The binder, an antibody Fv, covered a surface of the gammaproteobacterial cell division protein BolA that ran from the face of its β-sheet onto its C-terminal helix. Every structure and outcome here was computed by a predictive model, and none was measured experimentally.

Target: MNAAEIQNLLSSAIADAAHIAVEGDGGKFNVTIVHPAFETLRPVAKQQMVYGPLQPHIASGAIHAVSMRTLTPEEWRKMKLFG

Starting design: VH: QVQLVQSGAEVKKPGSSVKVSCKASGGSISWDATSWVRQAPGQGLEWMGWINLLLDSINYAQKFQGRVIITADESSNTAYMELNSLKSEDTAVYYCAKQEQPDYSSGRSDFIFGLNIWGQGTMVTVSS VL: DIVLTQTPLSLPVSLGDQASISCRSSQSLLHSDGLTLLHWYLQKPGQSPKLLIYKVSNRFSGVPDRFSGSGSGTDFTLKISRVEAEDLGVYFCSQLSLPRRITFGAGTKLELK

Modelled complex:
């Protein structure tokens, strides 16, 4: 799979995300997701929101590794300013 | 763990250019901003600029505007700093450094926005 | 650009002393969001700089609790409650301002008497 396919998969599976960006190749990908729910979700739930849709492709070997960054809209705004 | 490994020392003549590389491992060069900072012998730290590919953002310190070009190549996981029209005053150690933010998935939201990962430095000597 | 003025430039100490380093900025570092991006770095001889304190008072991972940072606005202080040999080197304050600009103080060399 490539980054664009993963971005489409996540965009389809995760409602109400303010932003989704996927980078990488060779089965190794970095995912940035901006979602208002991350203000209140526990860490495991944030991870499951992202990992869940990807699990079949991780199991099949189409995705070898995923690093994720789960940001609230306010955290994303600060990242754009100071990052 | 993210690590930054820089290209080797260089000796240059005045008027020439130098391009220093900074290869990331254990993480993506495009994940967070990469800064370039230099230090002349016996002197302090001087920020030159930074690049963030995720944000499509490049900024240069005013002193270096027009002489420095900062780039990054995601496929080789490497950032570059090129300094043109070299003078003897450009003799320095050149560092790359990253603003790696905490893992937000663990419930941490304490943004650092500081340079927490540094390369080993590259000595550039400009002499006639 | 925002100028950071560190005092003193050289700080001779005996091991076990308390040390205090000042960083004063040419303008307030308080951003409208309430952030103050004033950081402290230590550079030991022959090494790259290492982050010690971020956002005025937060110790970075692995930094001993004998290091503390304080201040607001334009006036900031790094304190070391009991200097150890591994603390010797040059301390730099830095700031990140908008538009994206990083500047450093000139450094304070902590050295044995």
């Amino acid at each position: 799979m490539n980054a664009a396919e993963i971005q489409n998969l996540l965009s389809s599976a995760i409602a109400d995300a303010a932003h989704i960006a996927v980078e990488g190749d060779g089965g190794k990908f970095n995912v940035t997701i901006v979602h208002p729910a991350f203000e209140t979700l526990r860490p495991v739930a944030k991870q499951q929101m992202v990992y869940g849709p990807l699990q079949p492709h991780i199991a099949s070997g189409a995705i070898h590794a995923v690093s994720m960054r789960t940001l609230t809209p306010e955290e994303w705004r600060k990242m754009k300013l100071f990052g | 763990q993210v690590q930054l490994v820089q290209s080797g020392a260089e000796v240059k003549k005045p008027g020439s250019s130098v391009k220093v590389s900074c290869k990331a491992s254990g993480g993506s060069i495009s994940w967070d901003a990469t800064s370039w900072v230099r230090q002349a012998p016996g002197q302090g730290l001087e920020w030159m600029g930074w690049i963030n590919l995720l944000l499509d953002s490049i900024n240069y310190a005013q002193k270096f505007q027009g002489r420095v070009i900062i780039t990054a190549d995601e496929s080789s996981n490497t950032a570059y700093m090129e300094l043109n029209s070299l003078k003897s005053e450009d003799t320095a150690v050149y560092y790359c450094a990253k603003q790696e933010q905490p893992d937000y998935s663990s419930g941490r939201s304490d943004f650092i926005f500081g340079l927490n990962i540094w390369g080993q430095g590259t000595m550039v000597t400009v002499s006639s | 650009d925002i100028v950071l003025t560190q005092t003193p430039l050289s700080l001779p100490v005996s091991l076990g002393d308390q040390a205090s380093i000042s960083c004063r900025s040419s303008q307030s570092l308080l951003h409208s969001d309430g952030l103050t991006l004033l950081h402290w770095y230590l550079q030991k001889p022959g090494q790259s700089p290492k982050l010690l304190i971020y956002k005025v008072s937060n110790r970075f991972s692995g930094v001993p609790d004998r290091f503390s940072g304080s201040g607001s606005g334009t006036d900031f202080t790094l304190k070391i409650s009991r200097v150890e040999a591994e603390d010797l080197g040059v301390y730099f304050c830095s700031q990140l301002s908008l538009p994206r600009r990083i500047t450093f103080g000139a450094g304070t060399k902590l050295e044995l008497k």

Numbering is sequential along each chain. Binder residues carry HC or LC, for heavy or light chain, and unprefixed residues are the target's. The starting design, with CDR-H1 on the sheet and the light chain around F82, was the first lead.

## Mutant 1

HC Q99→W/LC R100→H replaced hydrogen-bond partners of the target backbone, at F82 and at K80 and L81, respectively. The pair likely made the binder looser than the current lead. No reliable pose emerged, perhaps because neither ring could reproduce the reach of a flexible polar side chain.

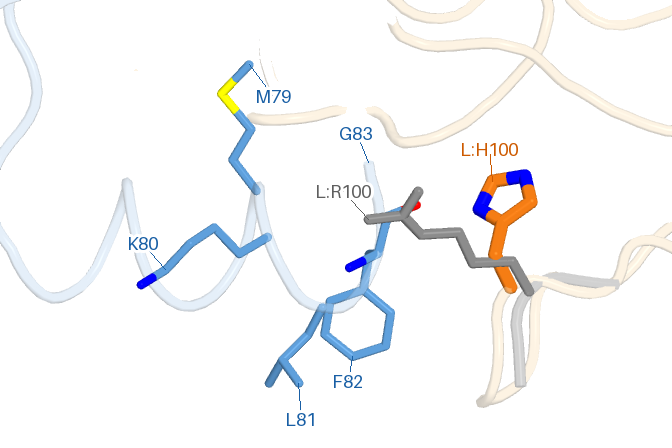
LC R100→H near M79 to G83, with the old side chain gray, the new orange and target residues blue. Each close-up shows one of several predicted models, with close polar atoms joined by dashes; the description keeps to bonds found in a majority of the models.

## Mutant 2

HC L55→Y/HC S105→D changed a leucine lying against W76, K80 and G83, and a serine grazing P43, Q47 and T70. Benchmarked against the current lead, it ranked lower for predicted binding. The tyrosine traded G83 for M79, the aspartate stayed peripheral, and HC S28 lost its hydrogen bond to N30. The larger ring may have fitted less well.

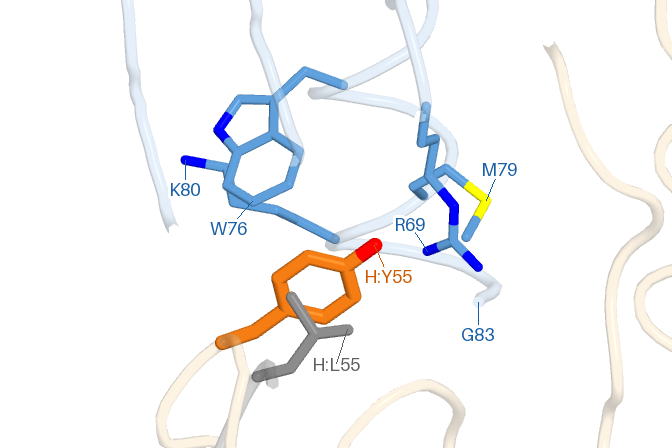
HC L55→Y with R69, W76, M79, K80 and G83.

## Mutant 3

LC L96→F/LC L98→F enlarged two leucines touching F82, the second also touching L81. With these edits, affinity was expected to fall sharply. The complex could not be placed with confidence, suggesting too little room for added rings around F82.

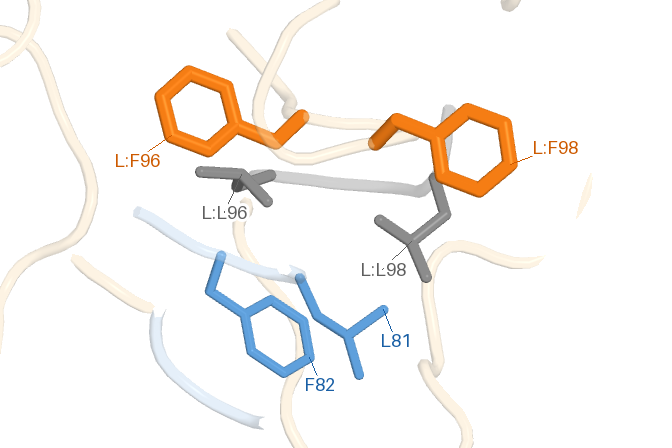
LC L96→F/LC L98→F with L81 and F82.

## Mutant 4

HC F111→V/LC R100→P removed a ring resting on E75 and M79, and the arginine bonded to the K80 and L81 backbone. Modeling suggested that the binder lost affinity. Its pose was uncertain; proline cannot donate hydrogen bonds, which offered one explanation.

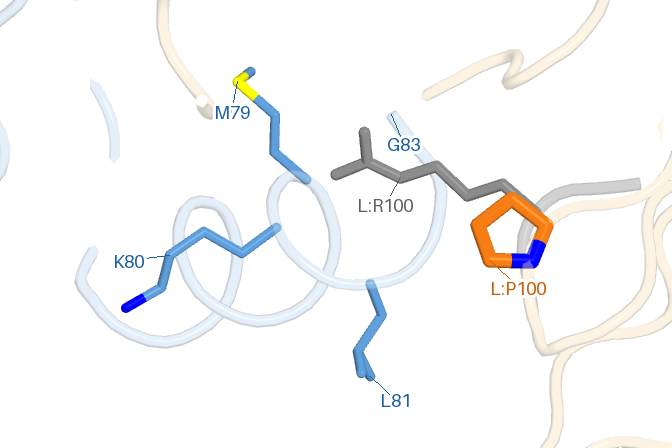
LC R100→P with M79, K80, L81 and G83.

## Mutant 5

HC F111→A/HC F113→K replaced the ring on E75 and M79 and another lying across K78, M79, F82 and G83. This mutant was predicted to be a much weaker binder than the current lead. No dependable pose was found. Lysine plausibly suited this largely nonpolar patch poorly, especially beside the positive K78.

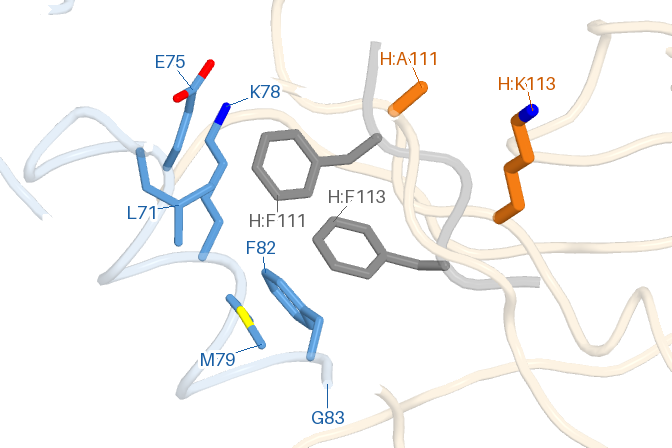
HC F111→A/HC F113→K with L71, E75, K78, M79, F82 and G83.

## Mutant 6

HC F111→S/LC L35→I altered the same contact with E75 and M79, plus a leucine touching F82. Carrying both, the binder was essentially unchanged in modeled binding. The isoleucine still met F82, while the serine made no lasting contact. HC F111 therefore seemed dispensable, shifting suspicion to the other edits in mutants 4 and 5.

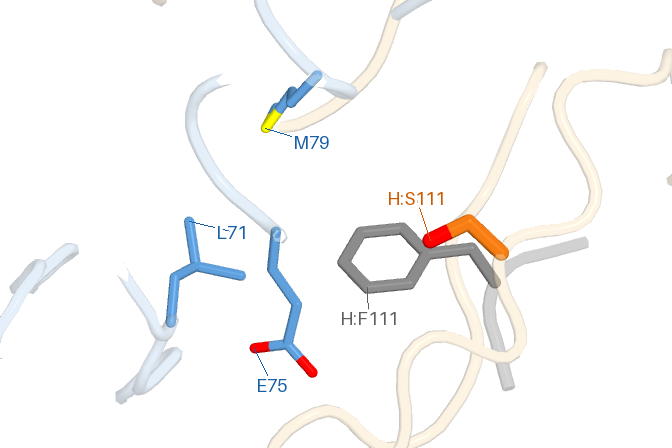
HC F111→S with L71, E75 and M79.

## Mutant 7

HC L55→E/LC L96→Y exchanged the leucine on W76, K80 and G83 and one of those against F82. The edits likely made the binder far looser than the current lead. No pose was trustworthy; a charge against W76, crowding at F82, or both could have been responsible.

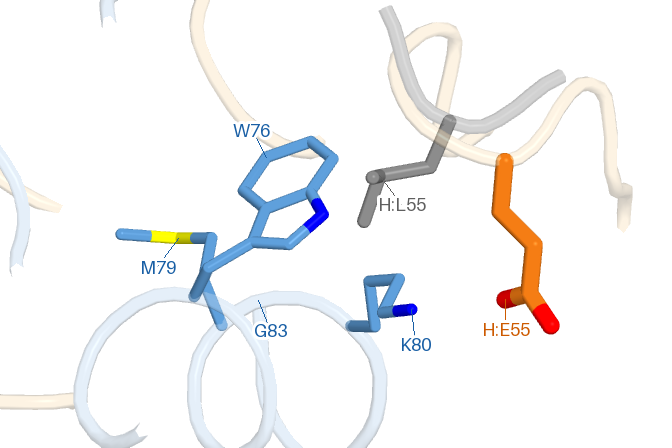
HC L55→E, laid onto the earlier design's pose, with W76, M79, K80 and G83.

## Mutant 8

HC F113→R/LC L98→F changed the ring spanning K78, M79, F82 and G83, and the leucine on L81 and F82. Against the current lead, it ranked far lower for computed binding. The pose was unresolved. Positive charge at HC 113 and extra bulk at LC 98 each remained suspect, as neither was tested alone.

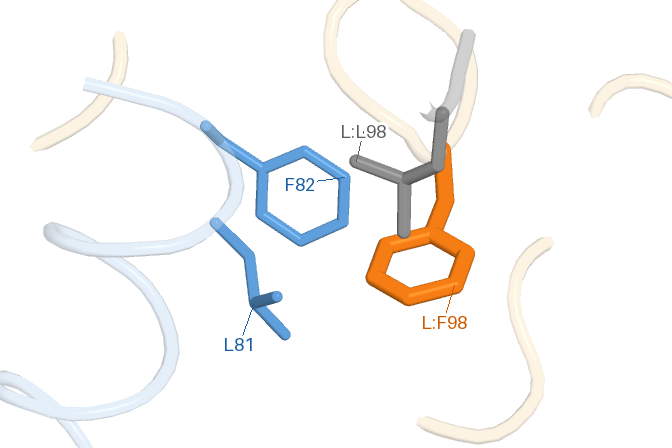
LC L98→F with L81 and F82.

## Mutant 9

HC S105→Y/LC L96→Y replaced the serine brushing P43, Q47 and T70, and a leucine on F82. With this pair, affinity was expected to decrease. No convincing pose formed, as with both earlier aromatics at LC 96, again suggesting crowding.

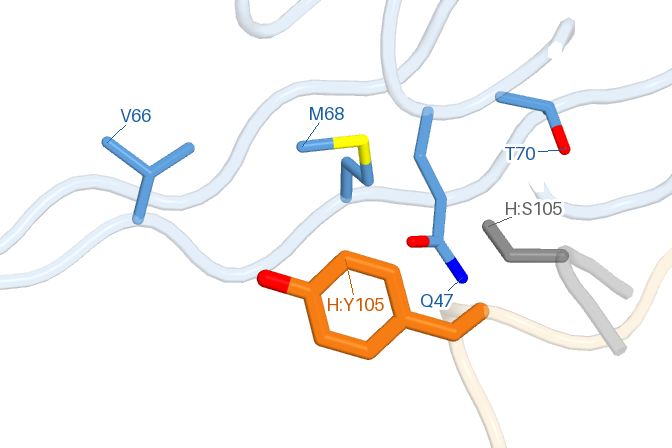
HC S105→Y with Q47, V66, M68 and T70.

## Mutant 10

HC S28→P/LC L35→E changed a serine hydrogen-bonded to N30 and a leucine contacting F82. Modeling suggested that the binder gained affinity, and this became the current lead. The proline rested on N30, and the glutamate formed a salt bridge with K78 while still touching F82. HC W31 also gained a hydrogen bond to T32. Charge pairing and a stiffer CDR-H1 may both have helped.

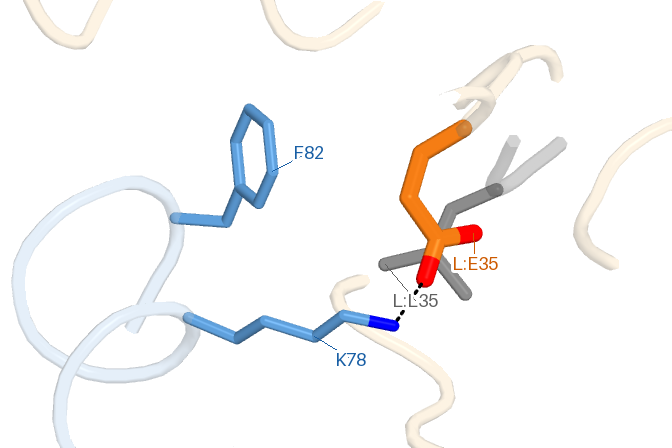
LC L35→E with K78 and F82.

## Mutant 11

HC L54→V/LC L37→K altered leucines lying on T32 and W76, and on F82, respectively. The mutant was predicted to bind more weakly than the current lead. Valine kept only W76, lysine still touched F82, and the salt bridges from HC D32 to R69 and LC D33 to R77 disappeared. Shorter reach or a charge beside F82 may have unsettled the fit.

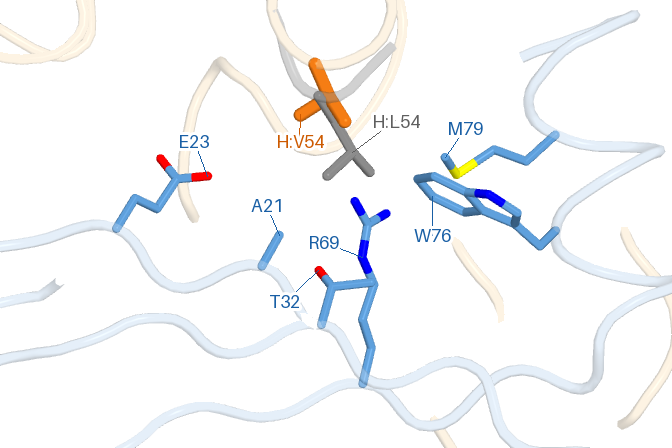
HC L54→V with A21, E23, T32, R69, W76 and M79.

## Mutant 12

HC P102→L/HC S109→Y replaced a proline with no persistent contact and a serine just reaching E75. Carrying these edits, the binder improved in predicted binding and became the current lead. The leucine stayed off the target, but the tyrosine lay against R69, L71 and E75, with a backbone hydrogen bond to E75. HC G107 bonded to K46, and HC R108 paired with E39. The ring probably covered unused surface, though losing the proline may also have reshaped the loop.

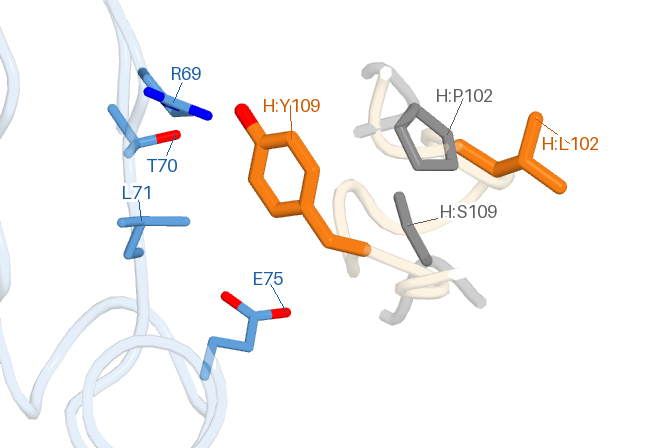
HC P102→L/HC S109→Y with R69, T70, L71 and E75.

## Mutant 13

HC R108→D/LC R100→Y removed arginines that held E39 and the backbone of K80, L81 and G83, respectively. This likely left the binder looser than the current lead. The aspartate made no stable contact, and the tyrosine merely leaned on F82. Losing polar anchors at both sites was a plausible cause.

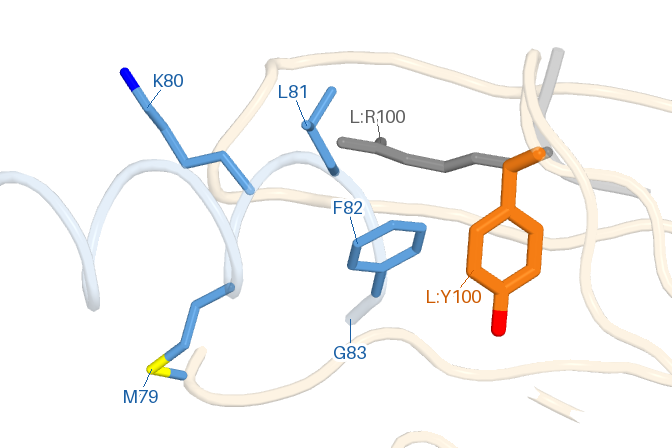
LC R100→Y with M79 to G83.

## Mutant 14

HC S106→Q/HC R108→I changed a serine skimming P43 and K46, and the arginine paired with E39. Compared with the current lead, it ranked much lower for predicted binding. Neither new residue engaged the target, and HC W31 and HC L54 both lost T32, hinting at a wider shift in the fit.

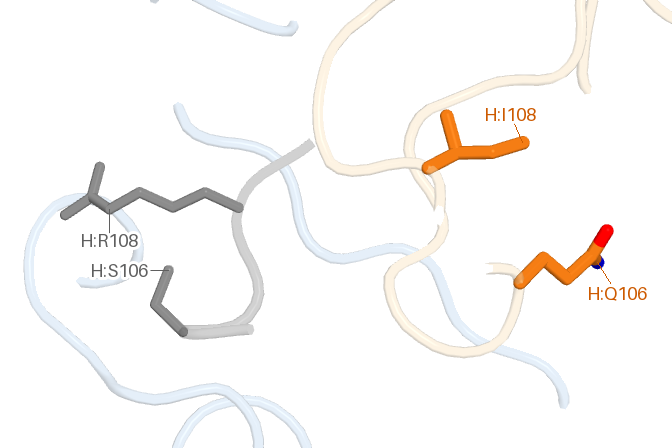
HC S106→Q/HC R108→I, with the old binder laid onto the new pose and no target residue close enough to draw.

## Mutant 15

HC G107→L/LC E35→D altered a glycine whose backbone bonded to K46, and the glutamate paired with K78. Affinity was expected to drop steeply. The aspartate kept its salt bridge, but the leucine touched Q47 instead of K46, HC R108 sat near the like-charged K46, and HC D32 lost R69. The loop may have needed glycine's flexibility.

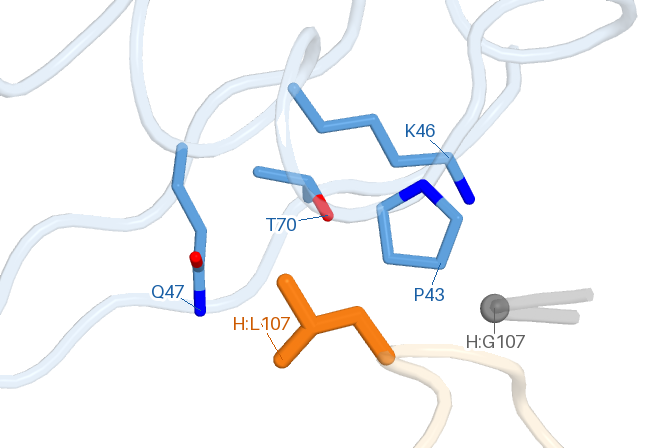
HC G107→L with P43, K46, Q47 and T70.

## Mutant 16

HC W31→Y/LC L37→A shrank a tryptophan contacting N30, T32 and S67 to R69, and a leucine on F82. Modeling suggested a large loss of affinity. The tyrosine bonded to the V31 and S67 backbone but lost T32 and M68, and the alanine no longer reached F82. The new hydrogen bonds apparently could not offset the lost packing.

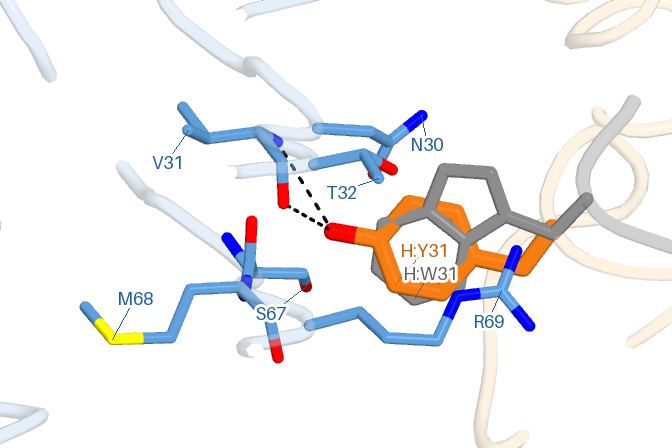
HC W31→Y with N30 to T32 and S67 to R69.

## Mutant 17

HC W50→R/HC Q101→L replaced a tryptophan against G83 and a glutamine that by now only grazed R69. This mutant was predicted to be a stronger binder and became the current lead. The arginine hydrogen-bonded to the G83 backbone, and the leucine lay along R69. These gains seemingly outweighed HC R108 losing its E39 salt bridge and HC Y109 losing R69 and its bond to E75.

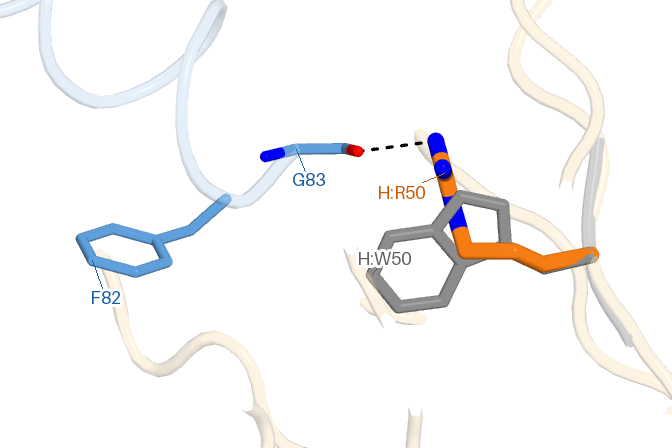
HC W50→R with F82 and G83.

## Mutant 18

HC L54→N/HC G107→T changed the leucine on T32 and W76, and a glycine now barely reaching P43 and K46. Carrying the pair, the binder was impaired in modeled binding. The asparagine bonded to R69 and the threonine backbone to K46, but HC D32 and HC L101 lost R69. The asparagine may have displaced better partners.

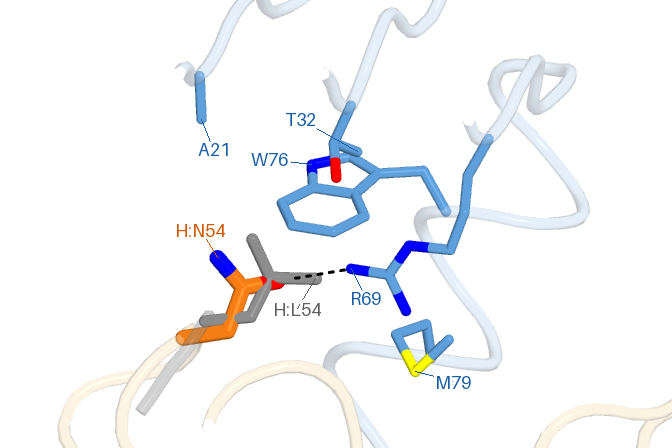
HC L54→N with A21, T32, R69, W76 and M79.

## What the predictions favored

Mutant 17 was the best overall, with a confidently modeled interface and far better predicted binding than the start. It carried HC S28→P/HC W50→R/HC Q101→L/HC P102→L/HC S109→Y/LC L35→E.

Final design: VH: QVQLVQSGAEVKKPGSSVKVSCKASGGPISWDATSWVRQAPGQGLEWMGRINLLLDSINYAQKFQGRVIITADESSNTAYMELNSLKSEDTAVYYCAKQELLDYSSGRYDFIFGLNIWGQGTMVTVSS VL: DIVLTQTPLSLPVSLGDQASISCRSSQSLLHSDGETLLHWYLQKPGQSPKLLIYKVSNRFSGVPDRFSGSGSGTDFTLKISRVEAEDLGVYFCSQLSLPRRITFGAGTKLELK

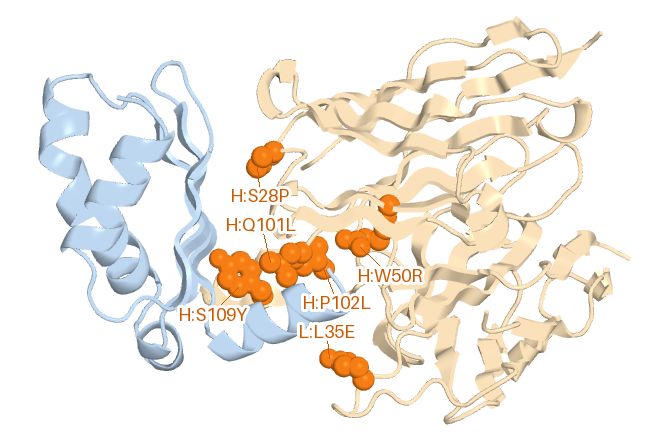
The final complex, with the target pale blue, the binder pale orange and side chains that differ from the start as orange spheres.

Since edits came in pairs, preferences at single positions remained inferences. The predictions favored enclosing F82 with HC F113 and leucines at LC 37, 96 and 98. The backbone from K80 to G83 suited long hydrogen-bond donors, namely LC R100, HC R50 and HC Q99, while K78 suited a glutamate at LC 35.

On the sheet, the models favored HC W31 with HC P28 nearby, acidic HC D32 and nonpolar HC L101 against R69, and HC Y109 over L71. Leucines at HC 54 and 55 covered W76, whereas HC 111 tolerated serine.

The changes to avoid were aromatics at LC 96 or 98, positive charge at HC 113 or LC 37, smaller side chains at HC 31 or LC 37, and replacement of HC G107, HC R108 or LC R100.